Scientist: The target is a bacterial four helix bundle protein, or possibly one domain of it.

Its sequence is: MFRFEELEIWKLSVSYANEMYKLAGAFPQKEMYALADQLRRAAVSISNNIAEGSGGTNKDFSNFLSMAVKSALETVNILYIAENQDYISKEIRLVHYEKAEEIIRKIRSFRNRLAANE

The starting design, a 90-residue minibinder, is: MIIKVKIPGLKAASGELLGSSQVVKVSPKLKVTVTADFADPDKLNVWVYQKVGGQRWHVAFAIVDRKKSEHEIKYKDRNGEKIKQILTLQ

Where is the site?

Colleague: It spans a helical face of the target and the adjoining loops. All structures and outcomes here are computed predictions, not laboratory measurements. Each design is compared with its parent, the best design so far.

Scientist: Does the binder with mutation I63K bind more or less avidly than the start?

Colleague: Far more avidly, by prediction. The start has no reliable placement on the target, whereas K63, on strand 6, forms a salt bridge with target E19. Isoleucine cannot pair with that acid, so the new charge plausibly helps anchor the binder. This becomes the parent.

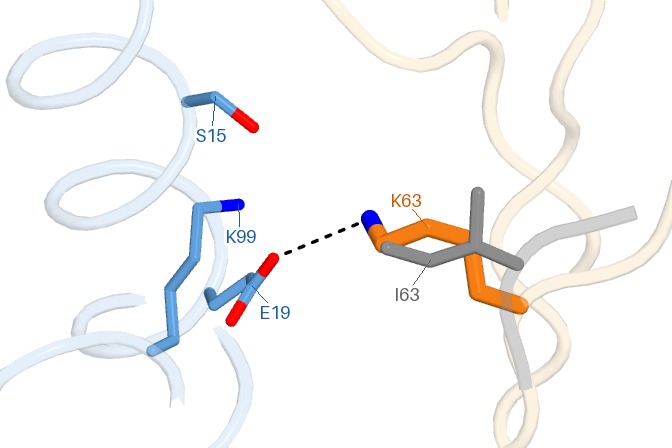
I63K with target S15, E19 and K99, showing the old side chain in gray, the new in orange and target residues in blue. In every panel, a dashed line is a polar contact in that particular model; the description keeps to bonds found in a majority of the models.

Scientist: Would T35W with R56S be expected to raise or lower binding?

Colleague: Neither, most likely, so the parent stays. On strand 4, T35 only grazes target K22, while tryptophan rests against E19 and K22. However, binder W47 loses its packing against target E19, perhaps cancelling the gain. Binder position 56 skims target A26 either way.

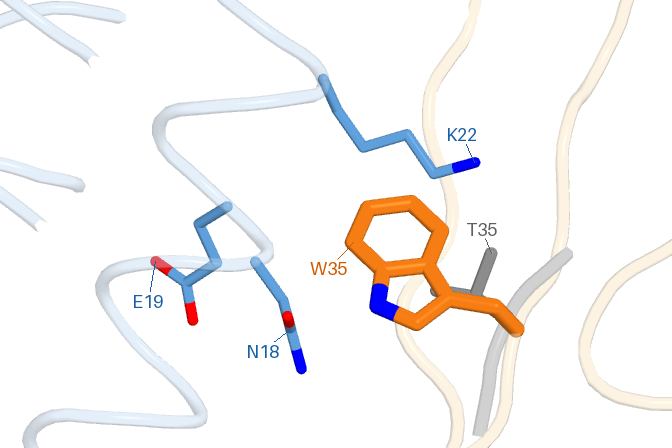
T35W with target N18, E19 and K22.

Scientist: How should Q55L rank against the parent?

Colleague: Far below it in predicted binding. Q55, on strand 6, only brushes target P28, yet with leucine the binder cannot be placed reliably. That light contact doesn't explain so large a loss.

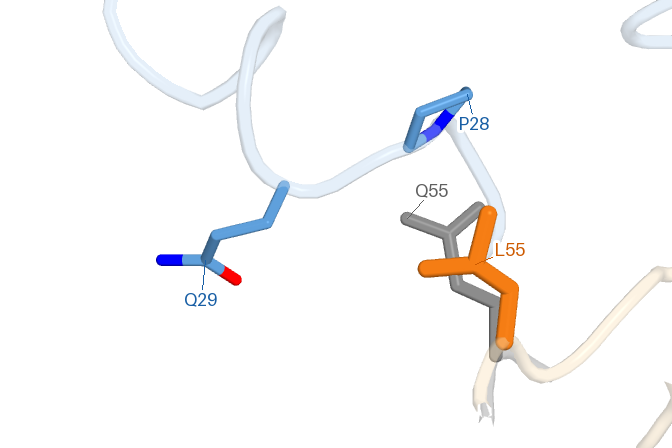
Q55L laid onto the parent's pose, with target P28 and Q29.

Scientist: Say whether T33E with R56E raises binding.

Colleague: It does, greatly, in the prediction, and both carry forward. On strand 4, E33 turns a faint contact with target K22 into a salt bridge, while position 56 still just skims target A26. Binder Q55 gains a hydrogen bond to A26's backbone and binder H58 settles against K22, though binder Y49 loses its packing on A26. Charge pairing is a plausible reason, but neither mutation is isolated.

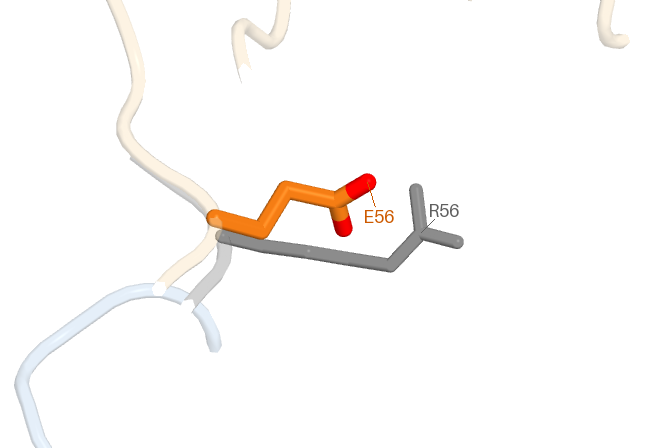
R56E, with no target residue close enough to draw.

Scientist: Does the R78W design bind more or less avidly?

Colleague: Far less avidly, as modelled. From a binder loop, R78 forms a salt bridge with target D86 and a hydrogen bond to its backbone. Tryptophan keeps neither and hardly reaches D86, suggesting that bulk cannot replace arginine's charge and hydrogen bonding.

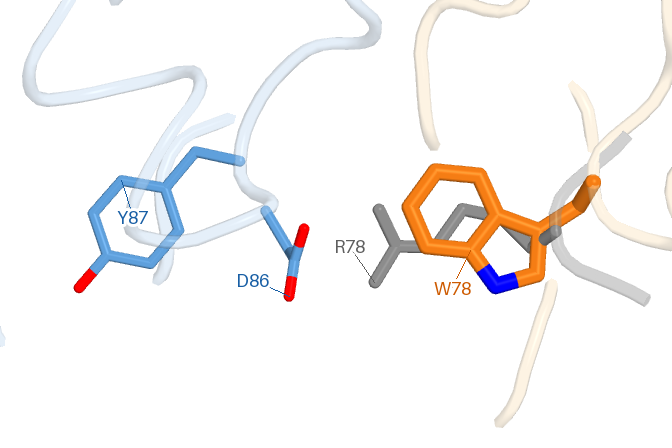
R78W with target D86 and Y87.

Scientist: Would W57V raise or lower binding?

Colleague: It is expected to lower it sharply. W57, on strand 6, lies against target P28 and Y87, while valine makes no lasting contact. Proline and tyrosine rings pack well against a broad aromatic surface, and valine is probably too short to reach them.

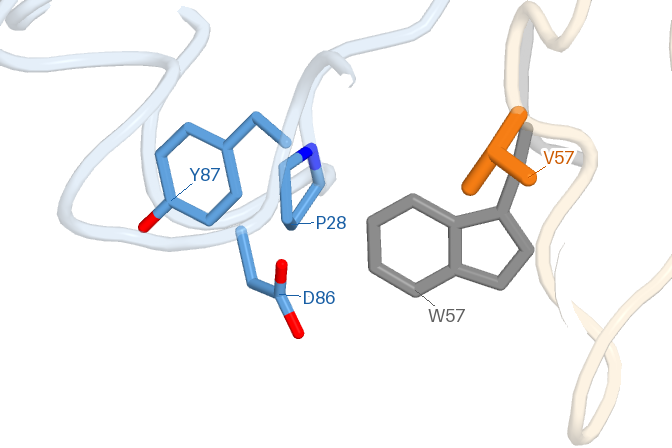
W57V with target P28, D86 and Y87.

Scientist: Where does F61Q rank?

Colleague: Far below the parent in computed binding. F61, on strand 6, nestles against target E19, V95 and H96. Glutamine offers a hydrogen bond to H96 instead, apparently a poor exchange for the ring's packing.

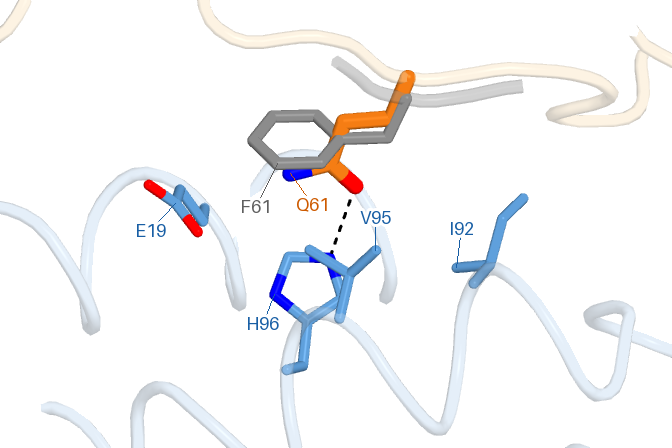
F61Q with target E19, I92, V95 and H96.

Scientist: Does N45Y with Q55D raise binding?

Colleague: It doesn't; predicted binding falls steeply. In the parent, N45 on strand 5 grazes target E19, while Q55 meets target P28 and hydrogen bonds to A26's backbone. The new design has no dependable bound arrangement. Aspartate is shorter and lacks glutamine's donor group, and tyrosine adds bulk, so either could be responsible.

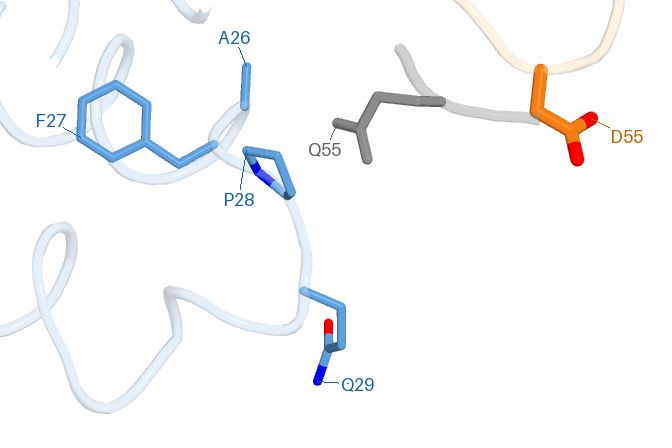
Q55D laid onto the parent's pose, with target A26, F27, P28 and Q29.

Scientist: Is the D42N design more or less avid than the parent?

Colleague: About equally avid, by prediction, so it isn't kept. This binder loop position has no persistent target contact with either side chain, which may be why removing its charge matters little.

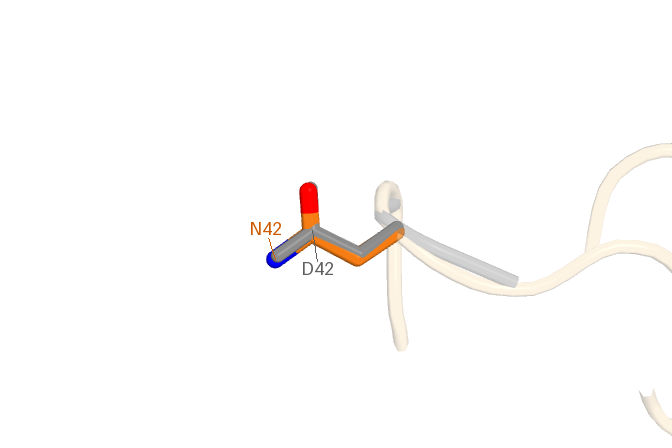
D42N, with no target residue near enough to show.

Scientist: Would T35E with H58L move binding up or down?

Colleague: Up, the prediction says, making this the new parent. E35 forms a salt bridge with target K22, which threonine only brushed. On strand 6, H58 lies against target K22, L23 and A26 and hydrogen bonds to K22's backbone; leucine instead packs against L23 and I92. Binder F61 also loses its packing with target E19. An acid beside lysine and a leucine among hydrophobic residues both make chemical sense, but their shares can't be separated.

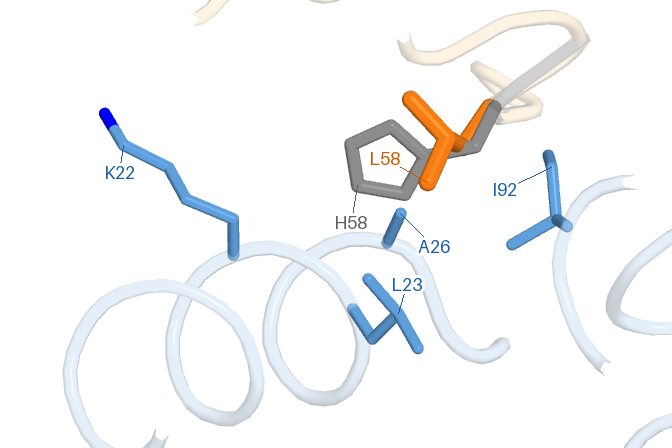
H58L with target K22, L23, A26 and I92.

Scientist: How does E33Q rank against that parent?

Colleague: About level in predicted binding, and E33 stays. Glutamine gives up the salt bridge to target K22 for a faint touch. The parent also offers E35 to that lysine, which may make the charge at 33 dispensable.

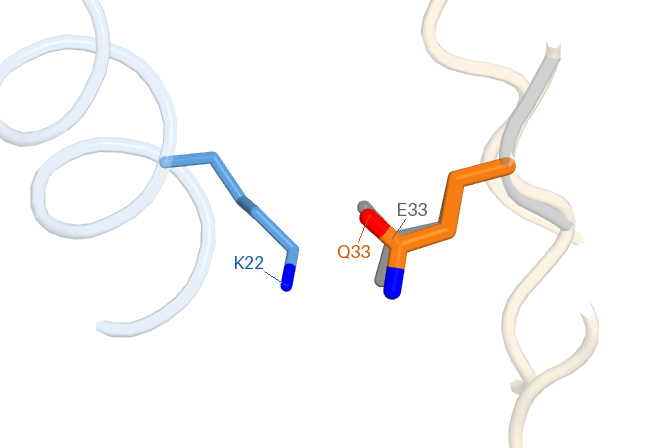
E33Q with target K22.

Scientist: Tell me whether W57V with K63H raises binding.

Colleague: It doesn't; it lowers modelled binding. Valine again loses target P28 and Y87. K63 pairs with target E19, though near the like charge of target K99, whereas histidine holds no stable contact. Binder L58 also comes off target L23. W57V alone hurt an earlier parent, but histidine's own effect remains unresolved.

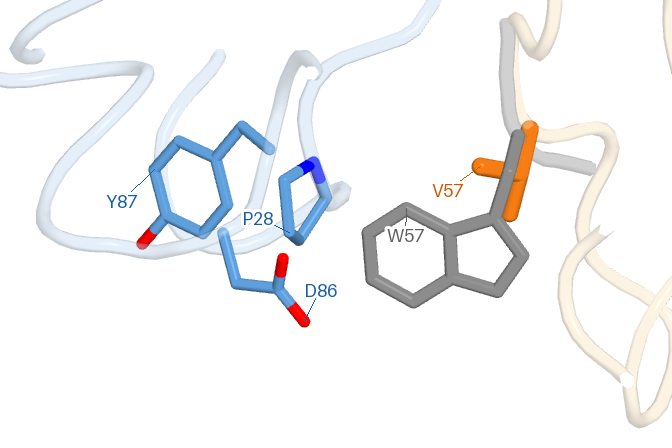
W57V with target P28, D86 and Y87.

Scientist: With F38R and W57Y, does the design bind more or less avidly?

Colleague: Far less avidly, as computed. F38, in a binder loop, covers target W10, K11, V14 and S15; arginine instead packs against and hydrogen bonds to target N18. Y57 fails to keep tryptophan's contacts with target P28 and Y87. Binder A39 and L58 also lose target K11 and L23, respectively. Both aromatic patches are disrupted, so neither mutation takes sole blame.

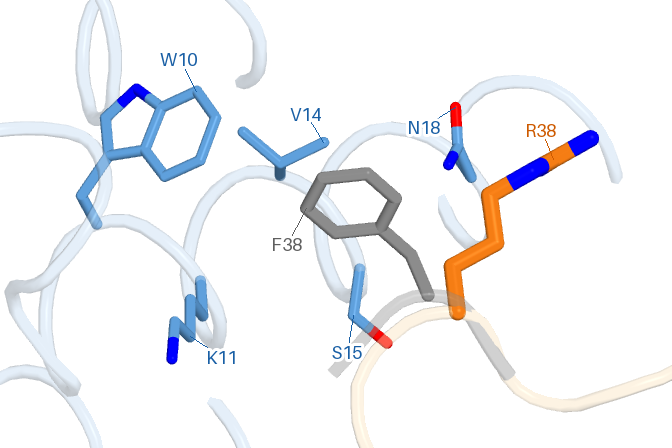
F38R with target W10, K11, V14, S15 and N18.

Scientist: Should we expect E56I to raise or lower binding?

Colleague: Neither; it is predicted to stay about the same, and the parent stands. Acidic or hydrophobic, this strand 6 side chain only skims target A26, so its chemistry seems to matter little here.

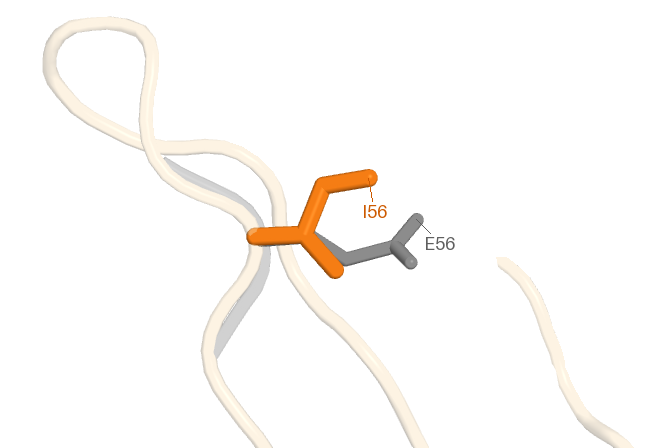
E56I, with no target residue close enough to draw.

Scientist: Where would you place F38E against the parent?

Colleague: Far below it in expected binding. Glutamate hydrogen bonds to target N18 but gives up the packing on W10, K11, V14 and S15, and binder A39 again loses K11. This isolates position 38, and suggests that the ring's broad contact is worth more than a polar link nearby.

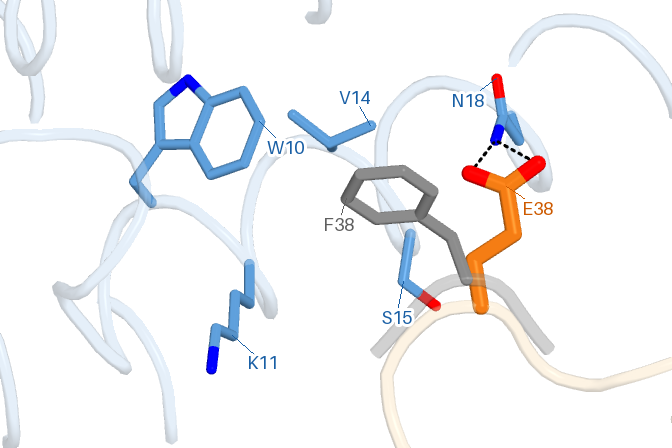
F38E with target W10, K11, V14, S15 and N18.

Scientist: Does N45S with Y49Q raise binding?

Colleague: No, predicted binding drops. Both sit on strand 5. Position 45 grazes target E19 before and after, while glutamine loses Y49's light touch on target K22 and A26. Such marginal contacts don't clearly explain the drop or show which mutation causes it.

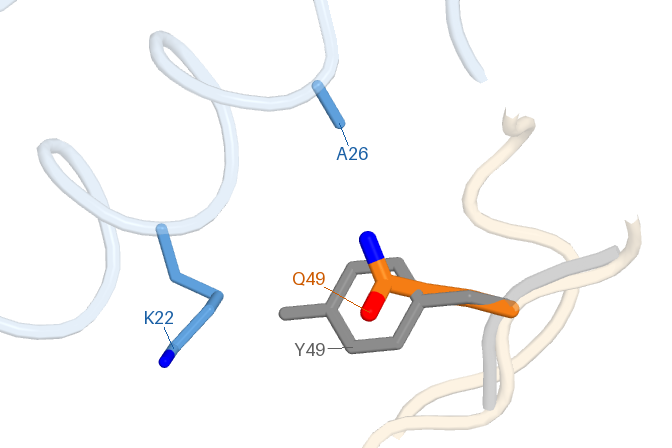
Y49Q with target K22 and A26.

Scientist: Which design is best overall?

Colleague: The one carrying T33E, T35E, R56E, H58L and I63K. Its predicted binding is far better than the start's, and its interface is modelled with confidence.

Its sequence is: MIIKVKIPGLKAASGELLGSSQVVKVSPKLKVEVEADFADPDKLNVWVYQKVGGQEWLVAFAKVDRKKSEHEIKYKDRNGEKIKQILTLQ

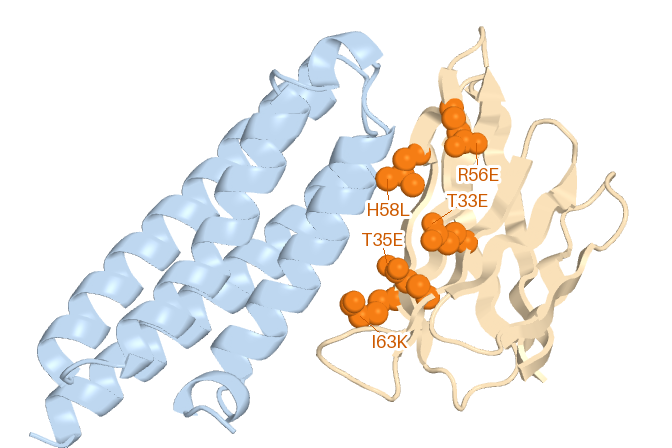
The whole final complex, with the target pale blue, the binder pale orange and side chains that differ from the start as orange spheres.

Scientist: So what does this target want from a binder?

Colleague: The predictions favor complementary charges: lysine at binder position 63 for target E19, arginine at 78 for target D86, and glutamate at 33 and 35 for target K22. With E35 present, glutamine serves about as well at 33.

They also favor broad nonpolar packing: binder F38 on the target helix from W10 to S15, binder W57 on target P28 and Y87, and binder F61 on target V95 and H96. The best design also sets its L58 against target L23 and I92, and its W47 against target E19, K22, L23 and H96, though neither is varied alone. Glutamine at binder position 55, beside target P28, is strongly preferred over leucine.

They disfavor trading those aromatic rings for small or polar side chains, even when a hydrogen bond results, and replacing binder R78 with uncharged bulk. Binder positions 42 and 56 look tolerant, but a light contact is no guarantee of that, as Q55L and the paired mutations at 45 and 49 show.